# Designing a minibinder against DNA fragmentation factor subunit beta

The target is DNA fragmentation factor subunit beta from *Armadillidium nasatum*, possibly a single domain of it.

Target sequence: MLYIYHSHYFNRSENNPELRLCSATGLFHCFGDFQSPQCHSKHVINPYKSREERIIFSTWNFDHVIEKSRSIIPLVRKAIEENPNKLTVNTDYLFELLFEHLRRTESKLRGNLKLVNIVCHNKNPHNLGCDKRKLIYEEFSEPKELHRAKKIRL

Starting binder: PSILEKIHAIVQFFLSDFDSDDDDVSDDDIKVLIKLLAHLTSILKRLLANDDDFDEDDVNELISYVRKEYAKLKKKLDKRKKRKRKR

Computed backbone of the complex, before any changes:
């Protein structure tokens, strides 16, 4: 499902290549298994090239790895219910979980959306879950090194 | 994206689940979303009071949007309470 904050991923005219999932000509690569450096079958598609490829691309999957209803919403509920006056929701992390495609950096995997060919959609169960410490900070028990950043935070 | 843009996106995302499928959404899920919107409003009010980096008009516009959606959810919850009493 594409929302206003997902449409840039599919727009080949998007100027910032980090905000596109495709090349400037519209070529998309399947992400494959997030535990592998690339899709083993090397699935690619260009929905801008032909009507046939556009139809096939509609069968590709674009969805959350850490599930919204099974993991994200229950953790948000728990945080709000346990300490409504003391907790600060980390909007940066929540935005990452909801709207950012997986990307590999030199040190870690970021994001939580995954674009894959349908064959790669039914991959093995994963042990990834929301990192509670990233999602929610207690306002009165923040680490000391975050104290200076408080002037530029929520 | 700025924190205002992120909050706007988060609100729109959660609201999209409740616009298209009223009967499949539990009362508890509506209550959680109401509490989340109240919390995000609190964050926005603190930005308005404490952070000179943001345009007051932009922050107030987003507060108004979130309050409007909050009111819609409260109405939806009230309607569902009335339906349950008639059963």
């Amino acid at each position: 499902m594409l929302y206003i904050y997902h449409s840039h991923y599919f727009n080949r005219s998007e100027n910032n290549p980090e905000l596109r999932l495709c090349s400037a000509t519209g070529l998309f690569h399947c992400f494959g298994d997030f535990q592998s450096p690339q899709c083993h079958s090397k699935h690619v598609i260009n929905p801008y090239k032909s009507r046939e490829e556009r139809i096939i691309f509609s069968t590709w999957n674009f969805d959350h790895v850490i599930e919204k209803s099974r993991s994200i919403i229950p953790l948000v509920r728990k945080a709000i219910e346990e300490n409504p006056n003391k907790l600060t929701v980390n909007t940066d992390y929540l935005f990452e979980l909801l709207f950012e495609h997986l990307r590999r950096t030199e040190s870690k995997l970021r994001g939580n959306l995954k674009l894959v060919n349908i064959v790669c959609h039914n991959k093995n169960p994963h042990n990834l879950g929301c990192d509670k410490r990233k999602l929610i900070y207690e306002e009165f028990s923040e680490p000391k090194e975050l104290h200076r950043a408080k002037k530029i935070r929520l | 994206p700025s924190i205002l843009e992120k909050i706007h996106a988060i609100v729109q995302f959660f609201l999209s689940d409740f616009d298209s499928d009223d009967d499949d959404v539990s009362d508890d899920d509506i209550k959680v979303l109401i509490k989340l919107l109240a919390h995000l409003t609190s964050i926005l009010k603190r930005l308005l009071a404490n952070d000179d980096d943001f345009d007051e008009d932009d922050v107030n516009e987003l507060i108004s949007y979130v309050r409007k959606e909050y009111a819609k959810l409260k109405k939806k919850l009230d309607k569902r309470k009335k339906r349950k009493r008639k059963r």

All structures and binding changes here are computed predictions, not measurements.

## 1. I7K, I10R and F14R

For the binder variant with I7K, I10R and F14R, predicted binding deteriorates sharply against the starting design, which remains the current lead. All three positions lie in the binder's first helix. Originally I7 grazes target T91, I10 rests against target T91, L94 and L98, and F14 meets target K68, I73 and L98. The variant has no reliable pose, plausibly because charged side chains are costly to bury against this largely nonpolar surface.

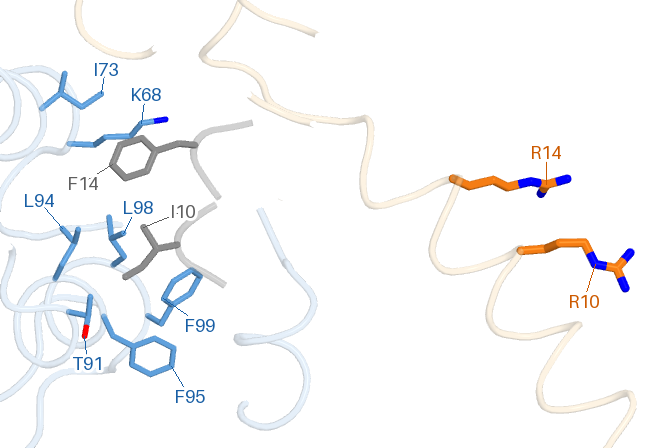
I10R and F14R overlaid on the earlier pose near target K68, I73, L94 and L98, with old side chains gray, new ones orange and target residues blue. These views use one predicted model apiece and draw its polar contacts as dashes; only those that persist from model to model count as bonds in the text.

## 2. I10V and S16K

Scored for predicted binding, the I10V and S16K variant is judged detrimental. The smaller valine keeps target L94 and L98, but trades T91 for F95 as the pose moves. Further along the first helix, S16 donates or accepts a hydrogen bond with target Y3, whereas lysine finds no lasting partner. Either change could account for the decline.

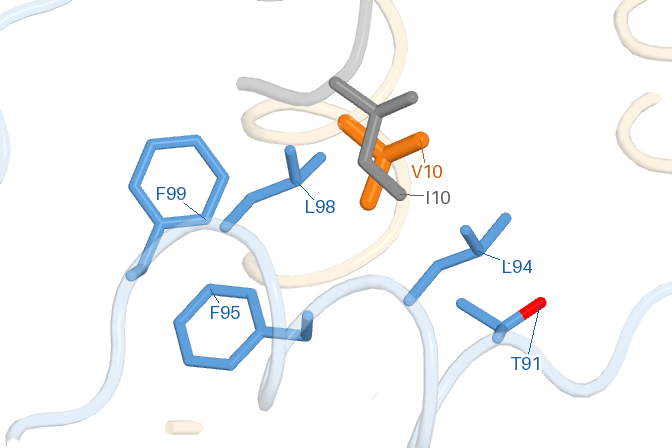
I10V beside target T91, L94, F95 and L98.

## 3. F14I and R46Q

Modeling suggests that, upon F14I and R46Q, the binder loses affinity. Isoleucine is hydrophobic but lacks the ring's reach: it only brushes target K68 and gives up I73 and L98. In the binder's second helix, neutral glutamine cannot keep the salt bridge from R46 to target E139. Both losses may contribute.

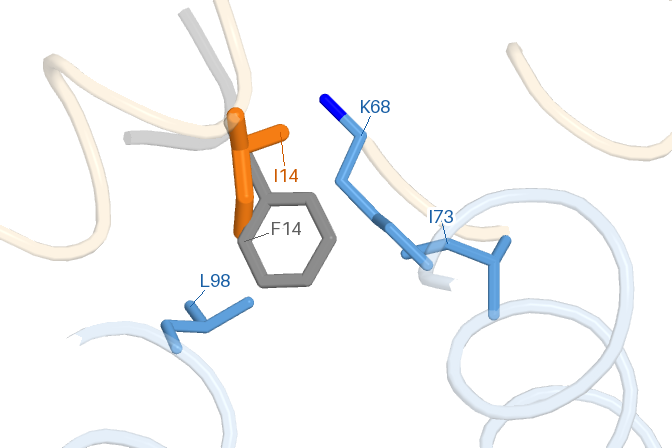
F14I beside target K68, I73 and L98.

## 4. K35H and L47I

With K35H and L47I in place, the binder appears to roughly match the current lead in predicted binding, and neither edit is kept. Both lie in the second helix. Histidine leans on target I80 as lysine does, suggesting that this contact does not require a long, charged side chain. Position 47 has no persistent target contact in either form.

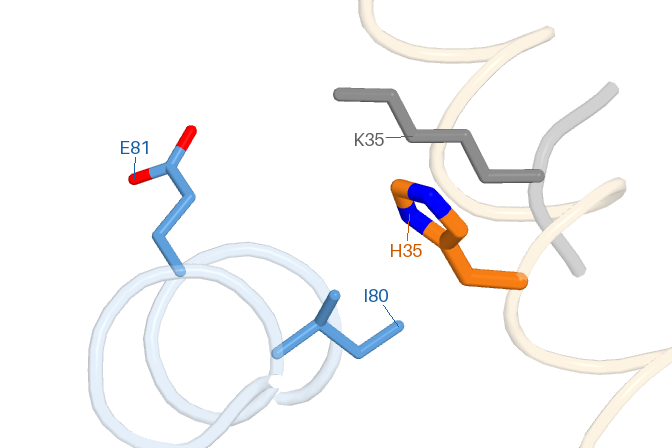
K35H beside target I80 and E81.

## 5. A9R and I10V

For the A9R and I10V variant, predicted binding falls steeply. Binder A9 nestles among the aromatic target residues Y5, F95 and F99. Arginine retains both phenylalanines and hydrogen-bonds to the Y5 backbone, but the binder shifts, and V10 holds only target L94 and L98. A long, charged side chain may crowd a site that fits a methyl group, although the valine's share of the loss is unknown.

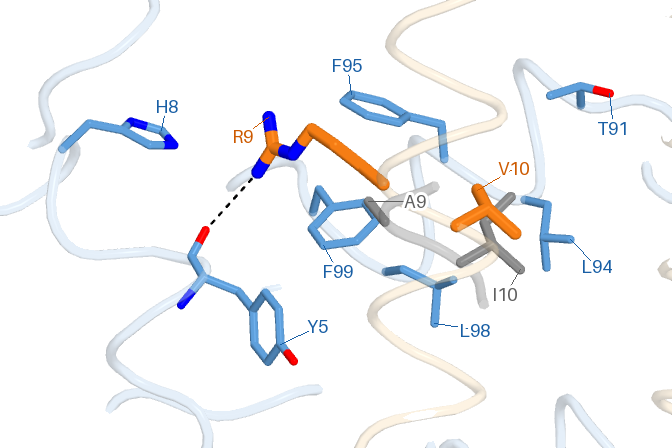
A9R and I10V near target Y5, L94, F95, L98 and F99.

## 6. A9P, D29V and L36M

The predicted verdict on A9P, D29V and L36M is strongly detrimental. No dependable pose emerges. Proline lacks a backbone amide hydrogen and may distort the first helix just where A9 meets the target's aromatic cluster. In the second helix, valine removes the charge that pairs D29 with target R77, and methionine replaces a leucine that only skims target I80. Their effects cannot be separated.

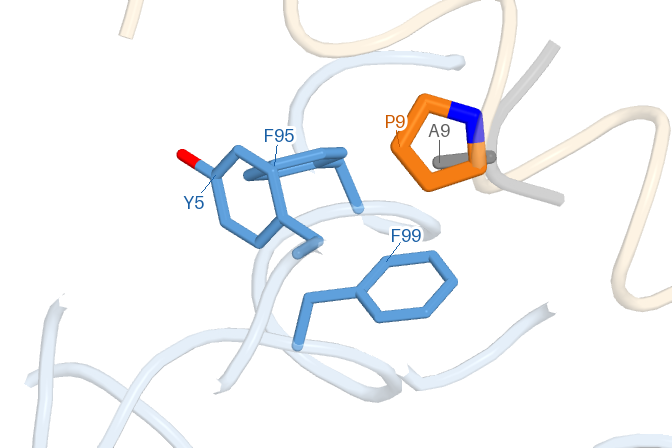
A9P near target Y5, F95 and F99.

## 7. D29N and H39R

Modeling suggests that, upon D29N and H39R, the binder gains affinity, and this variant becomes the current lead. Binder H39 contacts target V89 and hydrogen-bonds to its backbone. Arginine instead lies against target I80 and K86 and bonds to the backbone of N83, K86 and T88. Its guanidinium group is well suited to a loop's exposed carbonyls.

N29 surrenders the salt bridge to target R77 and lightly touches I73. As the pose adjusts, binder L36 gains target L94 and binder F13 leaves target Y3. The arginine's bonds are an attractive explanation, but the gain belongs to the pair.

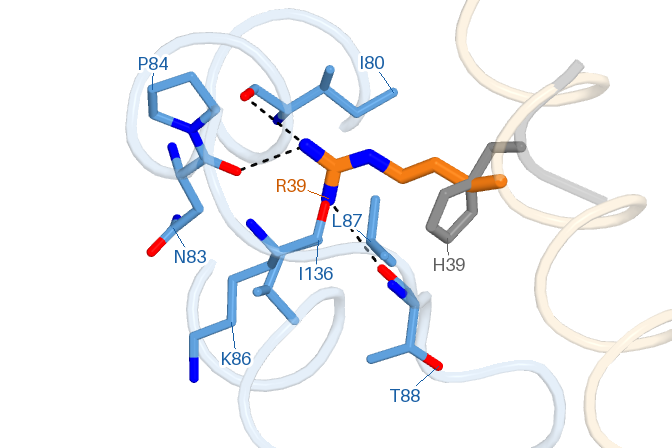
H39R beside target I80, N83, K86 and T88.

## 8. A9S and I10E

With A9S and I10E in place, the binder appears to fall far short of the current lead in predicted binding. In the lead, A9 and I10 together cover target Y5, T91, L94, F95, L98 and F99. The polar replacements yield no trustworthy pose. Burying a carboxylate among leucines is a likely liability, and the serine hydroxyl may add to it.

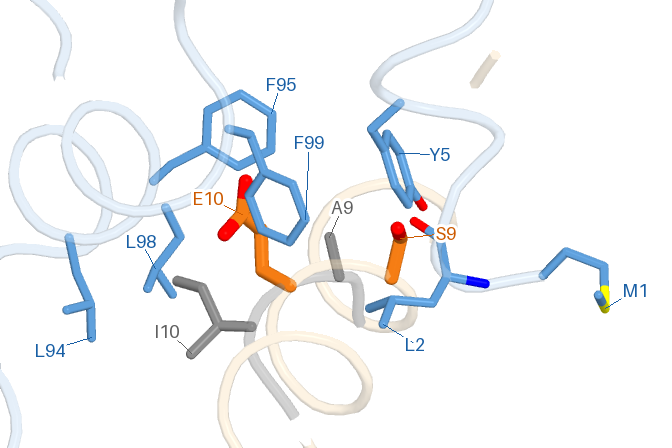
A9S and I10E overlaid on the earlier pose near target Y5, L94, F95, L98 and F99.

## 9. A9S and R46E

For the A9S and R46E variant, binding probably deteriorates severely in the model. S9 keeps target F95 and F99 but loses Y5. R46 only brushes target L87 and T88 in this lead, while glutamate forms a salt bridge with target R153. Meanwhile, binder V32 leaves target V76, and binder R39 loses its bond to the target K86 backbone. A new ion pair evidently need not compensate for disturbances elsewhere.

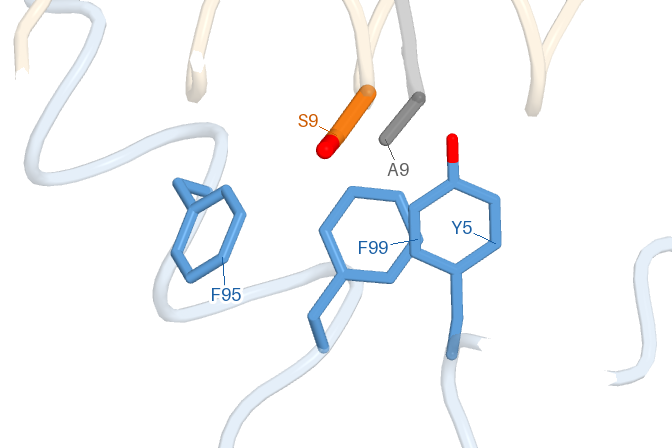
A9S beside target Y5, F95 and F99.

## 10. E5D and F14R

Scoring the E5D and F14R variant predicts a heavily detrimental effect. In the lead's first helix, E5 lies against target Y5 with a backbone hydrogen bond, and F14 spans target K68, I73, L94 and L98. The variant cannot be placed with confidence. Aspartate shortens one side chain, but the likelier problem is arginine, which brings positive charge to a hydrophobic patch bordered by lysine.

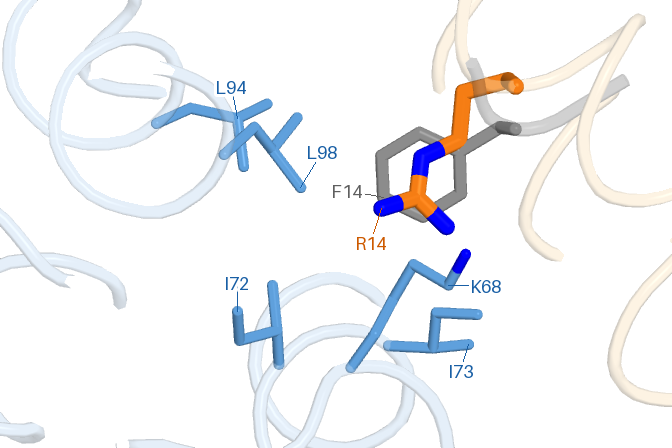
F14R near target K68, I72, I73, L94 and L98.

## 11. F13Y and L40P

Modeling suggests that, upon F13Y and L40P, the binder loses much of its affinity. Tyrosine keeps target K68, L98 and F99, adds a hydrogen bond to K68, and exchanges L2 and H64 for Y3. Proline loses the leucine's light contact with target V89 and T91 and may kink the second helix. The pose shifts, separating binder I10, L36 and R39 from target T91, L94 and I80, respectively. With proline present, the tyrosine cannot be judged alone.

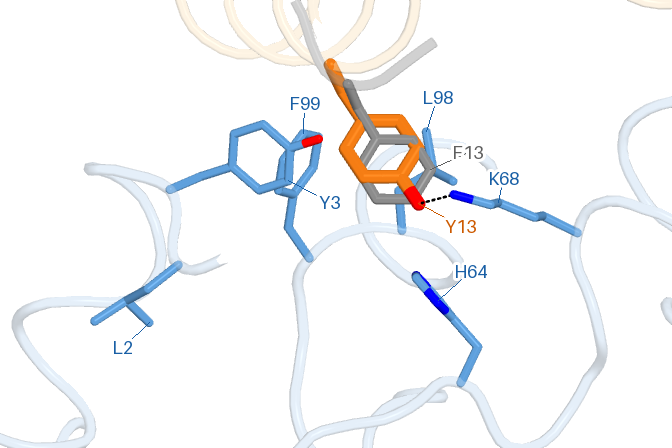
F13Y beside target Y3, H64, K68, L98 and F99.

## 12. S2N and I43Q

With S2N and I43Q in place, the binder is predicted to outbind the current lead, and replaces it. Position 2, in the opening loop, has no stable target contact either way. In the second helix, I43 only skims target L87, T88, V89 and T91, whereas glutamine settles against T88 and hydrogen-bonds to the V89 backbone. Binder R46 gains a bond to target T88, although binder L36 loses target L94. The contacts point to glutamine, whose amide suits exposed backbone, but it is not tested alone.

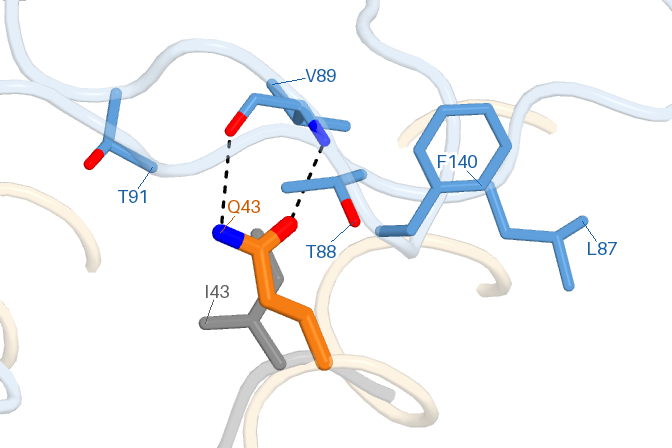
I43Q beside target L87, T88, V89 and T91.

## 13. F13K, R46T and F54W

For the F13K, R46T and F54W variant, predicted binding drops drastically. The ring of binder F13 touches target M1, H64, K68, L98 and F99; lysine preserves only a backbone hydrogen bond with K68. Threonine loses the bonds from R46 to target T88 and E139, while loop position 54 stays unengaged. The binder moves, and its A9, N29 and V32 lose target Y5, I73 and V76, respectively. Removing anchors from both helices probably explains the size of the fall.

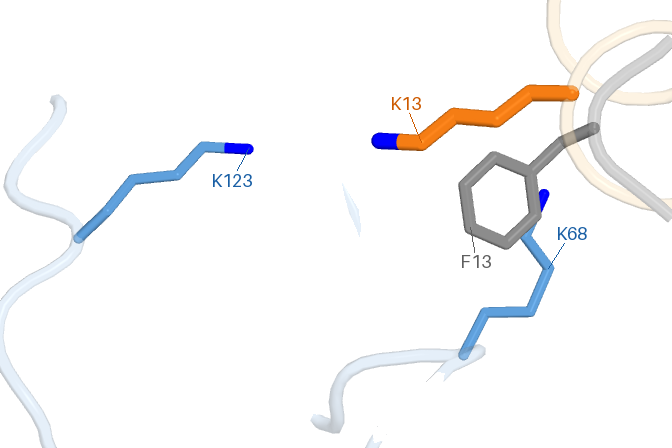
F13K near target K68 and K123, with the old binder overlaid on the new pose.

## 14. F14Y and R46Q

The computed verdict on F14Y and R46Q is detrimental. Binder F14 contacts target K68, I72, I73, L94 and L98, yet tyrosine retains only I73, perhaps because its hydroxyl fits poorly there. Q46 loses the hydrogen bond to target T88 and merely grazes E139. Binder L36 gains target I80, but binder I10, F13 and N29 lose target L98, H64 and I73, respectively. As in round 3, the blame cannot be divided between the two positions.

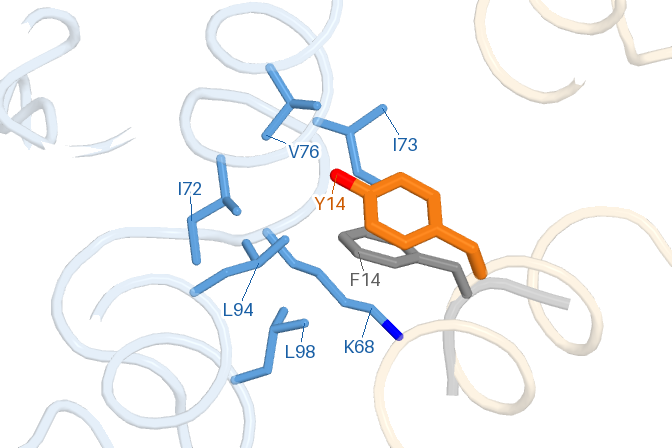
F14Y near target K68, I72, I73, L94 and L98.

## 15. I10F, F14L and R46K

Modeling suggests that, upon I10F, F14L and R46K, the binder suffers a large loss of affinity. No convincing pose remains, although each edit preserves hydrophobicity or charge. Phenylalanine adds bulk where I10 meets target L94, F95 and L98, leucine removes the neighboring ring, and lysine has fewer ways than arginine to engage target T88 and E139. Shape seems to matter as well as chemical class.

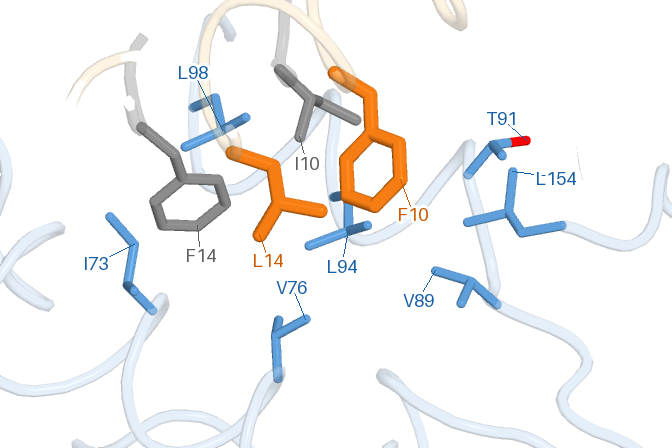
I10F and F14L near target I73, T91, L94 and L98.

## 16. V32T, F54Y and K86A

With V32T, F54Y and K86A in place, the binder appears to surpass the current lead in predicted binding, and all three edits are kept. Threonine, similar in shape to valine, preserves the second helix's contacts with target I73, V76 and R77. Y54 just reaches target K150, and binder position 86, in the third helix, has no lasting contact before or after. Binder N29 gains a hydrogen bond to the target S69 backbone and R39 gains target L87, while binder D28 loses a salt bridge to target R77. These small rearrangements do not clearly explain the gain.

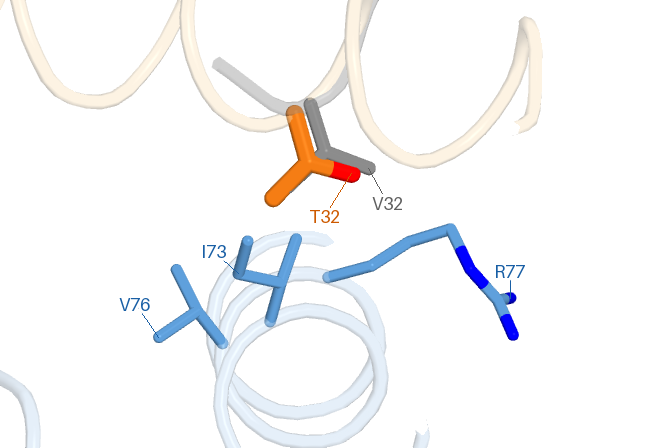
V32T beside target I73, V76 and R77.

## What the target wants from a binder

The best design comes from round 16 and carries S2N, D29N, V32T, H39R, I43Q, F54Y and K86A. Its interface is confidently modeled, and its predicted binding far exceeds that of the start.

Final binder: PNILEKIHAIVQFFLSDFDSDDDDVSDDNIKTLIKLLARLTSQLKRLLANDDDYDEDDVNELISYVRKEYAKLKKKLDKRKKRKRAR

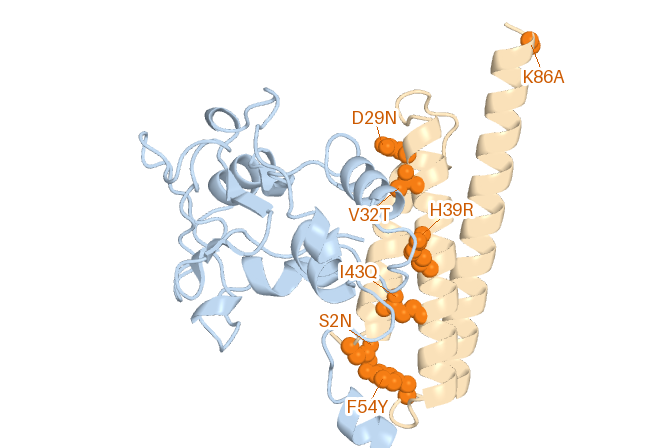
The final complex, with the target pale blue, the binder pale orange and side chains that differ from the start shown as orange spheres.

On the binder's first helix, the predictions favor a closely fitted hydrophobic face: small A9 against target Y5, F95 and F99, branched I10 against L94 and L98, and phenylalanines at 13 and 14 between target K68 and L98. At the rim, binder K6 and D17 pair with target D92 and K68.

On the second helix, they favor polar side chains that reach the target's backbone: N29 at target S69, and R39 and Q43 along the loop from target K86 to V89. Binder T32 covers target I73, V76 and R77, and position 35 appears to accept lysine or histidine. Arginine at 46 engages target T88 and E139, while binder loop residues D51 and D53 pair with target K150.

The predictions argue against charge on the hydrophobic face, proline within the contacting helices, and even conservative replacements at binder positions 9, 10, 13, 14 and 46. Because every round combines edits, these preferences are inferred from recurring patterns rather than isolated effects.